# Reading a minibinder's interface with an acidobacterial transport-associated protein

The starting design is an 80-residue minibinder with two helices and four strands, set against a transport-associated protein from Acidobacteriota, or possibly one domain of it.

Target sequence: MLPYYGVFDNLAFSINGSSVTLYGQVVRPTTRSDAEHAVKRIPGITRVVNNIRVLPLSRIDDSIRNQTYRSIARTGGLYRYLQGTNPSIHIVVDRGHVTLEGIVSGRGDRTLAYVAANQVPGVFSVTNNLRVNGESELR

Starting binder: MTKKEFREVIKNLREKHPDFNIKYKIGEYEYEIDAKPSSPDKKKIDEFVLSIFEINLEYGPPEVIVKEAGNSIIVTIKVQ

Folding the sequences together gives this model.
């Protein structure tokens, strides 16, 4: 339904009646517009609100993106979460602030990803929004 | 949406989408669905997401949040 988006992007949507609100942060403007077009094709939707933010162009943030990716990738098996066309961990960087979004399979992995991101020089903060798929009692 | 209605939703989703491993959590303020297909297939993922739009239309919850990460589709259904 949503277009494919990269490890440095974060996308979600909410449905209220016949209205859909898109939100998240993306590096490329085309990712924002592609998401809107995909949702508009859904039958029964009469309004689409596109609150996706395009992250500012920043060589410093690009360096933090690359370093954070490498730091997580080299940490204890976490590389598996960064592979594929829809990675399970997404790394959002905005003016030196790193937010980790997505899903990991254990609390240890959640903590390791946070620690790895905090090791990157120049990072102002790390927000850990990773969900743990095996922690809660899911039936 | 009541707990009873939500359990019926889960039953129906499992029947309609047998290729998905569907887990759920019943919380105080929201219900959560974690759906993972047995193999990646964009057509199957799109069909599952369309079922979520149908549930929204039928039950009219205050809000439904959908997020995809890896092969998992996470659906949060707000209550009251």
């Amino acid at each position: 339904m949503l277009p494919y988006y990269g490890v440095f992007d974060n996308l979600a949507f909410s449905i209220n009646g016949s209205s859909v609100t898109l939100y998240g942060q993306v590096v490329r403007p085309t990712t924002r517009s592609d998401a809107e077009h995909a949702v508009k094709r859904i039958p029964g939707i009469t309004r689409v609100v596109n609150n996706i933010r395009v992250l500012p162009l920043s060589r410093i943030d690009d360096s933090i993106r690359n370093q954070t990716y490498r730091s997580i990738a080299r940490t204890g098996g976490l590389y598996r979460y960064l592979q594929g066309t829809n990675p399970s961990i997404h790394i959002v960087v905005d003016r030196g602030h790193v937010t980790l979004e997505g899903i990991v399979s254990g609390r240890g992995d959640r903590t390791l990803a946070y620690v790895a991101a905090n090791q990157v020089p120049g990072v102002f903060s790390v927000t850990n929004n990773l969900r743990v798929n095996g922690e809660s009692e899911l039936r | 949406m009541t707990k009873k209605e939500f359990r019926e939703v889960i039953k129906n989703l499992r029947e309609k989408h047998p290729d998905f491993n569907i887990k759920y959590k019943i919380g105080e303020y929201e219900y959560e669905i974690d759906a993972k297909p047995s193999s990646p297939d964009k057509k199957k993922i799109d069909e599952f997401v369309l079922s979520i739009f149908e549930i929204n239309l039928e039950y009219g919850p205050p809000e439904v949040i959908v997020k995809e990460a890896g092969n998992s589709i996470i659906v949060t259904i707000k209550v009251q």

Nothing here is measured in a lab; the structures and outcomes are all computed predictions. Target residues are always labelled as such, and all others belong to the binder.

Strand 3 of the binder pairs with a target strand, Val64 and Val66 making backbone hydrogen bonds to target Ile15 and Phe13. Helix 2 lies alongside, covering target Met1 and setting Phe53 among target Phe13, Ile15, Val20, Ile42 and Ile45. Strands 1 and 2 meet the target's C-terminal stretch, where Glu32 forms a salt bridge with target Arg131.

Each trial mutates the incumbent, the best design so far, and is compared with it.

## Helix 2 and the neighbouring strands

Trial 1 puts phenylalanine in place of Ile45, a helix 2 residue with no lasting target contact. Is the variant predicted to enhance binding?

Result: No, predicted binding is reduced. The ring only grazes target Met1, so the contacts offer little explanation. Its bulk may disturb the seating of the helix.

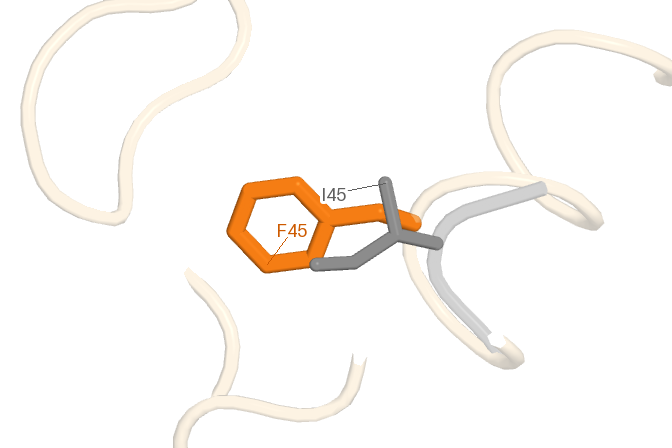
Phenylalanine in place of Ile45, with no target residue near enough to draw; close-ups show the old side chain in gray, the new one in orange and target residues in blue. Each close-up shows one of several predicted models, with close polar atoms joined by dashes; a bond that most other predictions lack is treated as absent in the text.

Trial 2 puts leucine in place of Lys23, histidine in place of Asn56 and phenylalanine in place of Leu57. Only Asn56 has steady contacts, resting on target Ile15 and hydrogen-bonding to the backbone of target Gly17. Does predicted binding get worse or better?

Result: Worse, most likely. Leu23 reaches target Leu138, Phe57 reaches target Gly44, and His56 lies along target Ile15 to Gly17, its hydrogen bond moving to the backbone of target Ile15. Added contact is no guarantee of improvement, and this trial alone cannot assign blame.

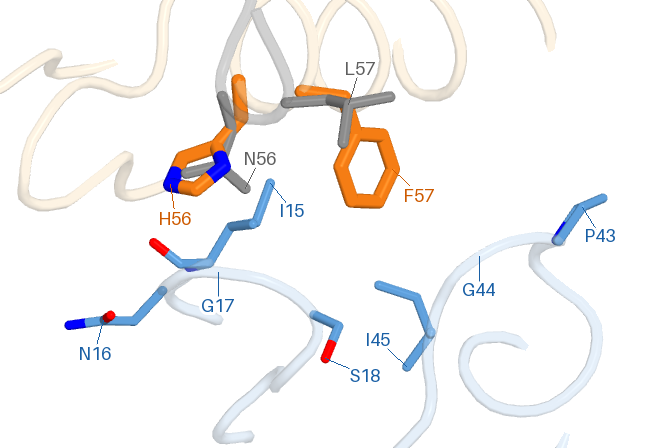
Histidine in place of Asn56 and phenylalanine in place of Leu57, with target Ile15 to Ser18 and Pro43 to Ile45.

Trial 3 puts methionine in place of Lys67. This strand 3 lysine hydrogen-bonds to target Asn10, leans on target Ala12 and forms a salt bridge with target Glu101. Is modelled binding enhanced?

Result: No, it is diminished. Methionine keeps the contact with target Ala12 but loses the polar links, probably because it lacks lysine's charged, hydrogen-donating tip.

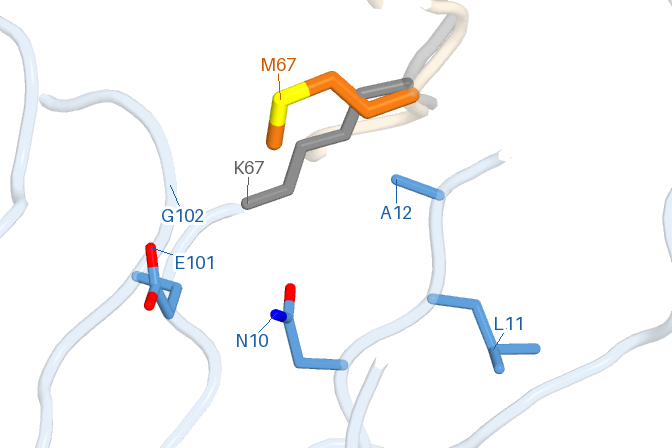
Methionine in place of Lys67, with target Asn10, Leu11, Ala12, Glu101 and Gly102.

Trial 4 tries histidine in place of Asn56 alone, at the contact with target Ile15 and Gly17. Keep or toss, going by predicted binding?

Result: Toss; predicted binding worsens. Histidine preserves the hydrogen bond to target Gly17 and also touches target Asn16, so the contacts do not account for the decline in this background.

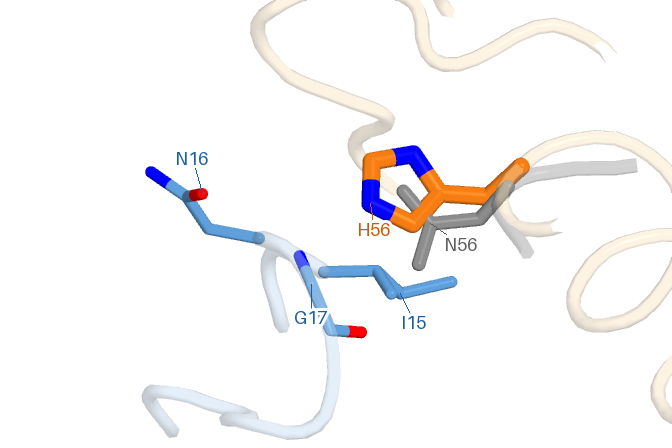
Histidine in place of Asn56, with target Ile15, Asn16 and Gly17.

Trial 5 puts methionine in place of Val49, which sits against target Met1 from helix 2. Does this weaken or strengthen the modelled grip?

Result: It weakens it greatly. Met49 still touches target Met1, but Asp46 and Leu50 let go of that residue, and Phe53 loses target Phe13. The longer chain seems to crowd a junction that compact valine fits.

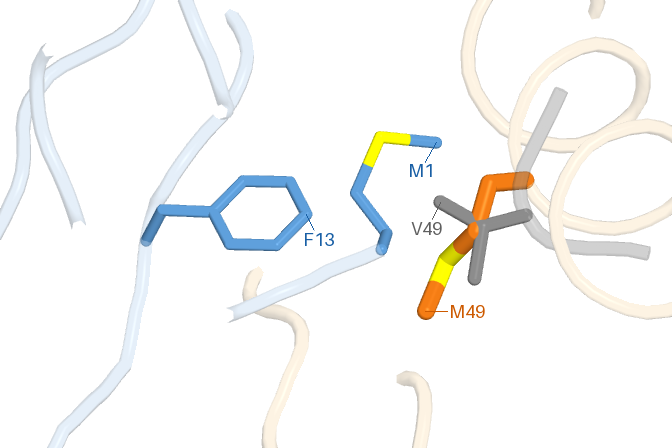
Methionine in place of Val49, with target Met1 and Phe13.

Trial 6 tries phenylalanine in place of Leu57 alone. The leucine, late in helix 2, has no stable contact with the target. Would the variant be expected to bind less well than the incumbent?

Result: No, it is expected to bind better, and it becomes the incumbent. The ring lies against target Gly44 and Ile45, probably extending the hydrophobic patch around Phe53 to a surface that leucine falls short of. Elsewhere, Lys23 picks up target Arg139.

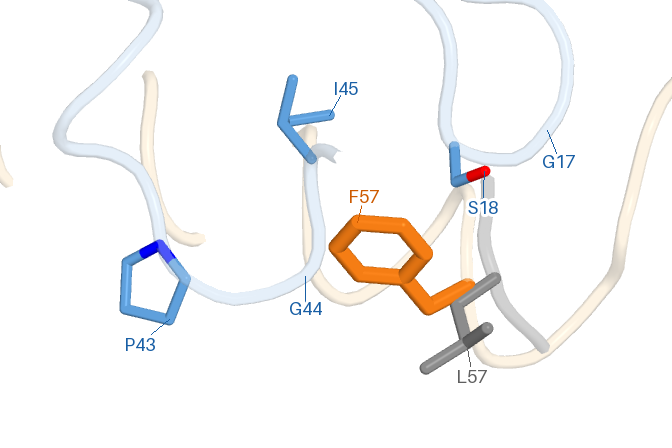
Phenylalanine in place of Leu57, with target Gly17, Ser18, Pro43, Gly44 and Ile45.

## The sheet and its surroundings

Trial 7 puts leucine in place of Lys23, leucine in place of Pro37 and threonine in place of Val64. Lys23 touches target Leu138 and Arg139, Pro37 has no regular target partner, and Val64 pairs with and rests on target Ile15. Does the variant enhance predicted binding?

Result: Yes, it does, and all three mutations carry forward. Leu23 meets target Glu137, Leu37 stays out of contact, and Thr64, branched like valine, preserves the strand pairing. Asp34, Lys36 and Lys67 gain hydrogen bonds to target Gly134, Ser105 and Leu11 respectively, though Lys67 gives up its salt bridge. The sheet may settle more favorably, but no single mutation can be credited.

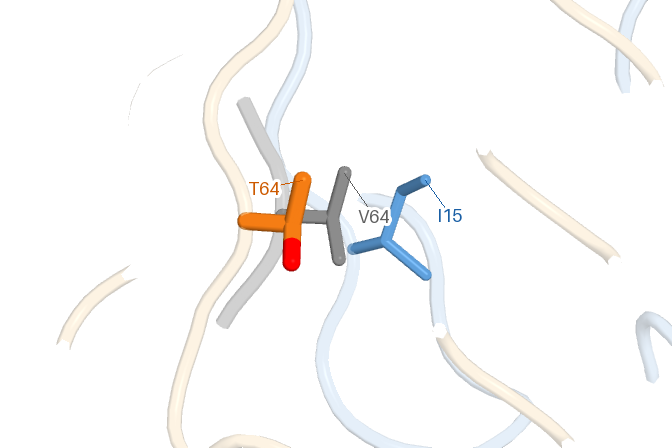
Threonine in place of Val64, with target Ile15.

Trial 8 puts aspartate in place of Tyr24, leucine in place of Lys42 and aspartate in place of Asn56. Tyr24 lies against target Arg139. Lys42 touches target Tyr4 and hydrogen-bonds to the backbone of target Leu2, while Asn56 holds target Ile15 and Gly17. Is binding predicted to get worse or better?

Result: Far worse, most likely. The variant cannot be placed reliably on the target, so there are no new contacts to read. Losing an aromatic ring and hydrogen-bond donors at separate sites could all contribute.

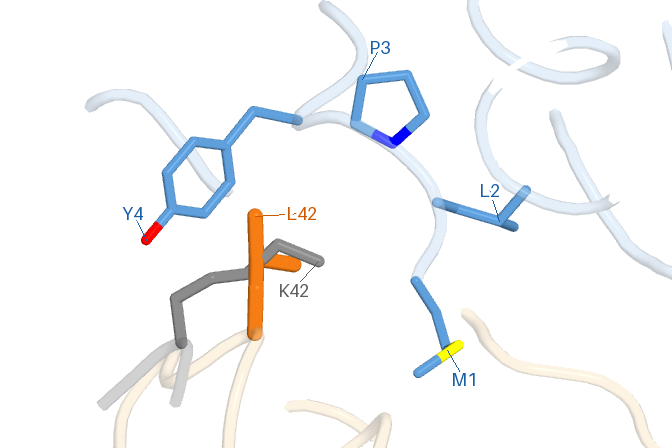
Leucine in place of Lys42, overlaid on the incumbent's pose, with target Met1 to Tyr4.

Trial 9 puts valine in place of Tyr24, asparagine in place of Phe57 and leucine in place of Gly70. Tyr24 touches target Arg139, Phe57 covers target Gly44 and Ile45, and the backbone of Gly70, in a loop, bonds to target Asn86 and Pro87. Is computed binding enhanced?

Result: No, it is sharply diminished. Val24 makes backbone bonds to target Glu137 and Leu138, but Asn57 loses the ring's contacts and Leu70 keeps only target Asn86. Ala69 and Ser72 also part from target Gly102 and Ile103. Removing the ring plausibly hurts, given trial 6, though the effects are entangled.

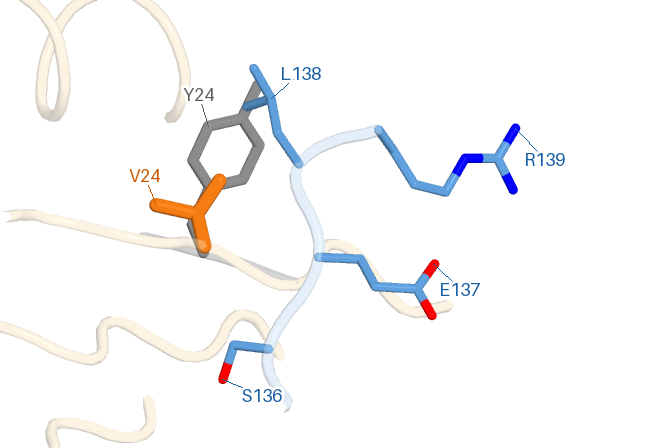
Valine in place of Tyr24, with target Ser136 to Arg139.

Trial 10 returns to methionine in place of Lys67, whose hydrogen bonds now go to target Asn10 and the backbone of target Leu11. Keep or toss, for predicted binding?

Result: Toss; predicted binding worsens. Methionine turns to target Ile103 and Arg131, while the hydrogen bonds of Lys36 and Glu63 to the target also lapse. With no salt bridge at stake this time, lysine's hydrogen bonding looks like the feature that matters.

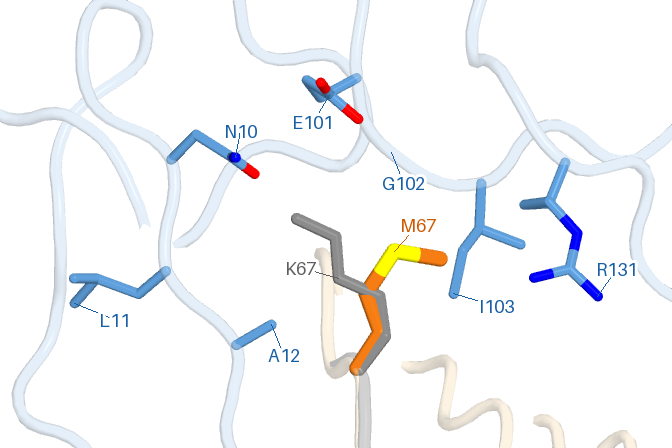
Methionine in place of Lys67, with target Asn10 to Ala12, Glu101 to Ile103 and Arg131.

## The helix 2 rim, loops and chain end

Trial 11 puts valine in place of Ile52, which only brushes target Ile15 from helix 2. Is the modelled grip weakened or strengthened?

Result: Neither; it is essentially unchanged, and the incumbent stays. Valine makes the same glancing contact, suggesting that isoleucine's extra carbon does little here.

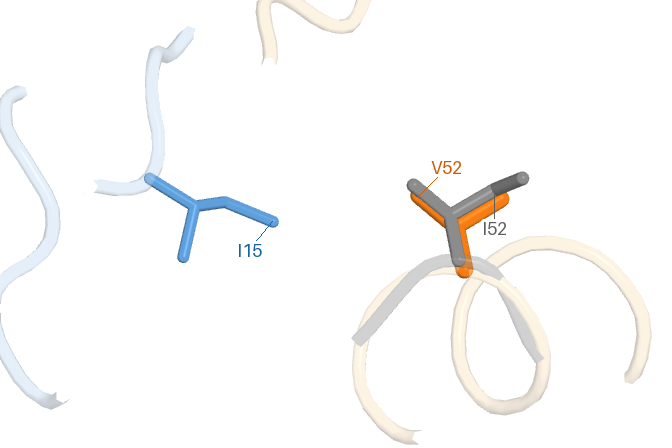
Valine in place of Ile52, with target Ile15.

Trial 12 revisits histidine in place of Asn56, which still rests on target Ile15 and bonds to target Gly17. Would the variant be predicted to bind less well than the incumbent?

Result: No, it is predicted to bind better, and His56 carries forward. Its own partners match asparagine's, but Leu23 gains target Leu138, Glu63 gains target Asn16, and Glu68 bonds to the backbone of target Met1. The reversal from trial 4 suggests that histidine's value depends on the mutations adopted since. This design even contains everything tried in trial 2, now joined by Leu37 and Thr64.

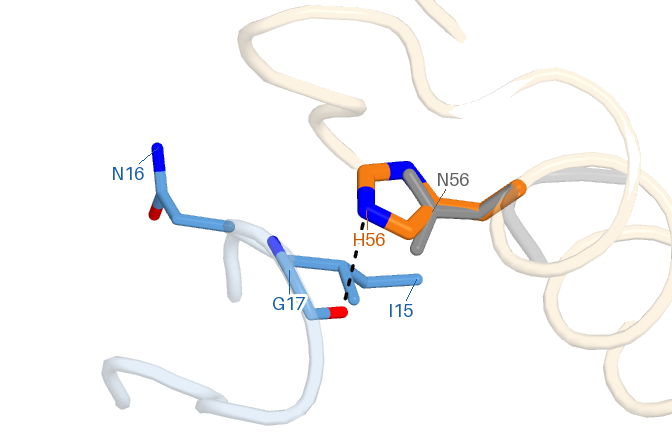
Histidine in place of Asn56, with target Ile15, Asn16 and Gly17.

Trial 13 puts lysine in place of Arg14, isoleucine in place of Pro62 and serine in place of Gly70. From helix 1, Arg14 hydrogen-bonds to the backbone of target Arg139. Pro62 bonds through its backbone to target Asn16, as Gly70 does to target Asn86 and Pro87. Does the variant enhance modelled binding?

Result: No, it reduces it greatly. Lys14 loses contact, Ile62 retains its bond, and Ser70 engages target Asn86 but not target Pro87. Ala69 and Ser72 leave target Gly102 and Ile103, echoing trial 9. The loop may need glycine's flexibility, but neither trial isolates that mutation.

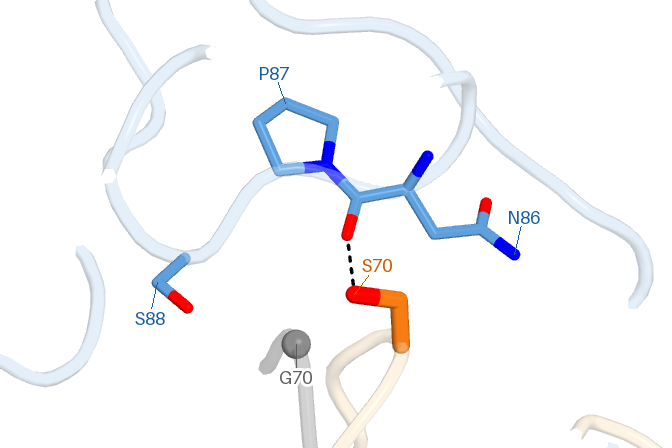
Serine in place of Gly70, with target Asn86, Pro87 and Ser88.

Trial 14 puts asparagine in place of Gln80, the binder's last residue, which has no settled target contact. Does expected binding get worse or better?

Result: Most likely neither, so Gln80 stays. Asparagine is similarly polar and also stays clear of the target.

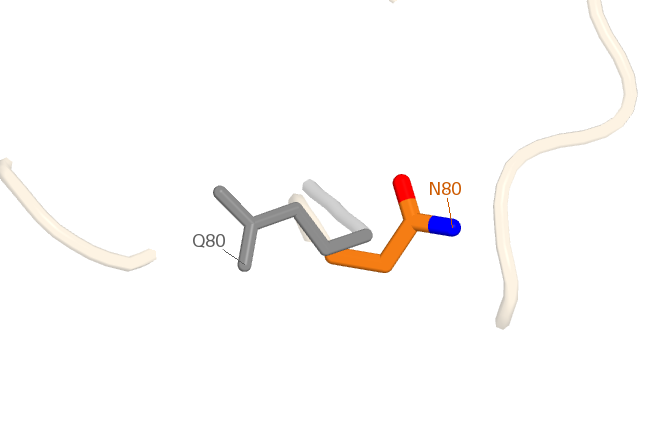
Asparagine in place of Gln80, with no target residue near enough to draw.

## The central helix face and strand 3

Trial 15 puts tyrosine in place of Phe53, which nestles among target Phe13, Ile15, Val20, Ile42 and Ile45. Is predicted binding enhanced?

Result: No, it is strongly diminished. Tyrosine keeps most of these neighbours but loses target Val20. Its hydroxyl probably pays a price for entering a hydrophobic pocket without a hydrogen-bond partner.

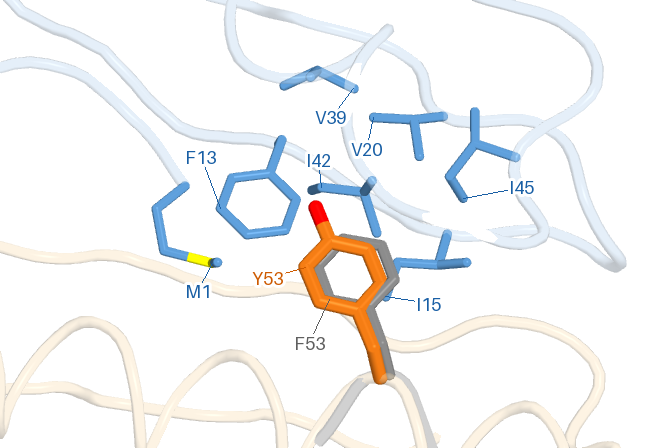
Tyrosine in place of Phe53, with target Met1, Phe13, Ile15, Val20, Val39, Ile42 and Ile45.

Trial 16 puts leucine in place of Ile65, a strand 3 residue that skims target Phe13, Ser14 and Tyr23. Keep or toss, as far as predicted binding goes?

Result: Either; predicted binding is about the same, and the incumbent stands. Leucine sits more firmly on target Ser14, while Glu63 loses its hydrogen bond to that serine. The two shifts may cancel.

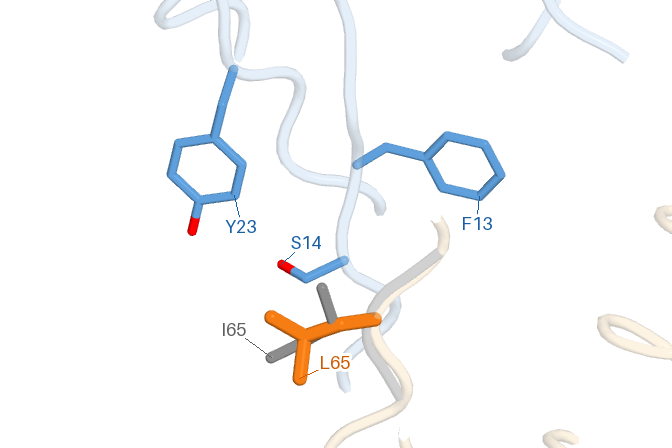
Leucine in place of Ile65, with target Phe13, Ser14 and Tyr23.

Trial 17 puts phenylalanine in place of Glu63, which hydrogen-bonds to target Ser14 and also touches target Asn16. Does this weaken or strengthen the computed grip?

Result: It weakens it. The ring retains only target Asn16. These polar neighbours probably suit glutamate better, although trial 16 suggests that the lost hydrogen bond is not the whole story.

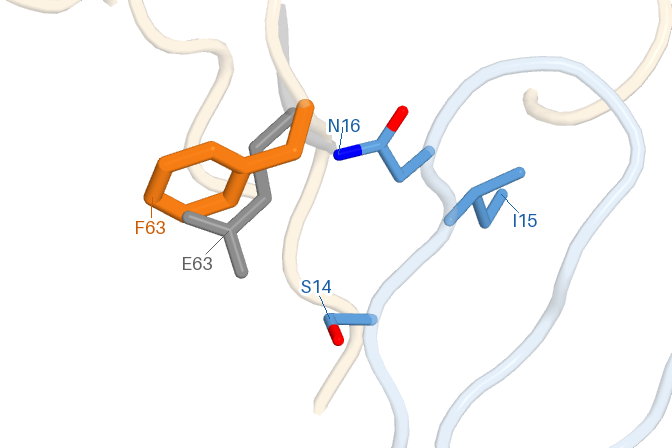
Phenylalanine in place of Glu63, with target Ser14, Ile15 and Asn16.

Trial 18 puts valine in place of the binder's Ile45, now in faint contact with target Asn86. Would the variant be expected to bind less well than the incumbent?

Result: Yes, much less well, and no trustworthy binding arrangement emerges. So faint a contact cannot explain this. Since both larger and smaller replacements fare worse, isoleucine may help hold helix 2 in position within the binder.

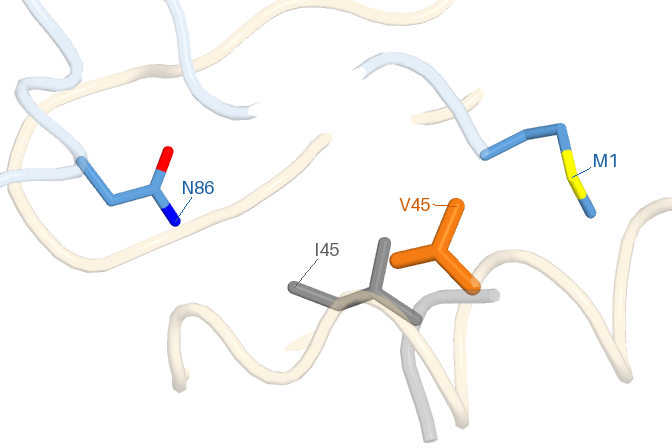
Valine in place of Ile45, overlaid on the incumbent's pose, with target Met1 and Asn86.

Trial 19 puts lysine in place of Gly60, valine in place of Thr64 and methionine in place of Lys67. Gly60, in a loop, has no persistent target contact. Thr64 pairs with and rests on target Ile15, and Lys67 bonds to target Asn10 and Leu11. Is the variant predicted to enhance binding?

Result: No, predicted binding is reduced. Lys60 finds no partner, Val64 keeps only the backbone pairing, and Met67 shifts to target Gly102, Ile103 and Arg131. His56 and Phe57 lose contacts too. Methionine is a likely contributor, given trials 3 and 10, but the other mutations may share the cost.

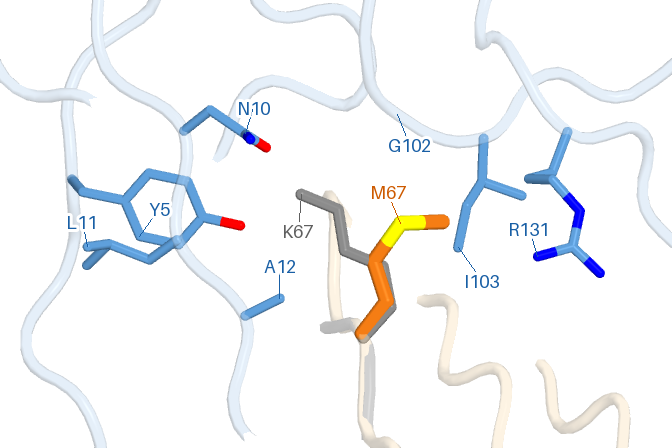
Methionine in place of Lys67, with target Tyr5, Asn10 to Ala12, Gly102, Ile103 and Arg131.

## The whole interface

The best design is that of trial 12, carrying Leu23, Leu37, His56, Phe57 and Thr64. Its interface is modelled with confidence, and it is predicted to bind far better than the starting design.

Final binder: MTKKEFREVIKNLREKHPDFNILYKIGEYEYEIDAKLSSPDKKKIDEFVLSIFEIHFEYGPPETIVKEAGNSIIVTIKVQ

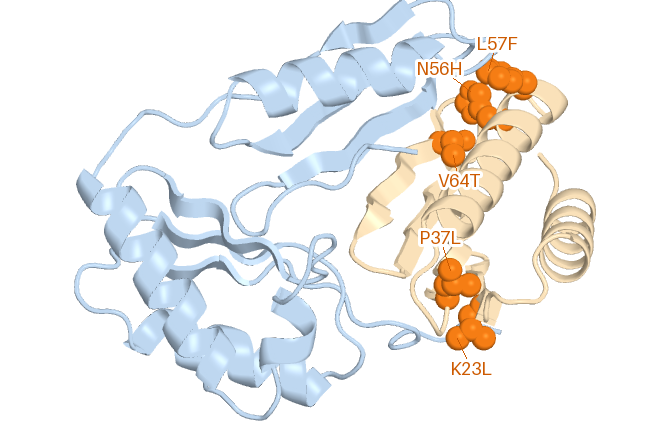
The final complex, with the target in pale blue, the binder in pale orange and side chains that differ from the start as orange spheres.

The predictions favor a binder that pairs strand 3 with target Phe13 and Ile15 and covers the adjoining hydrophobic surface with helix 2. That calls for phenylalanine at binder position 53, another at 57 over target Gly44 and Ile45, compact valine at 49 beside target Met1, and isoleucine at 45.

Around this core they favor polar side chains: Lys67 for target Asn10 and Leu11, and Glu63 for target Ser14 and Asn16. Histidine at 56 helps only in the later background, and Leu23, Leu37 and Thr64 are supported only as a group. Keeping Gly70 and Tyr24 is prudent, though neither is tested alone. Positions 52, 65 and 80 tolerate the conservative mutations tried.

The predictions argue against a hydroxyl on the ring at 53, a longer chain at 49, resizing residue 45, and hydrophobic replacements at 63 or 67.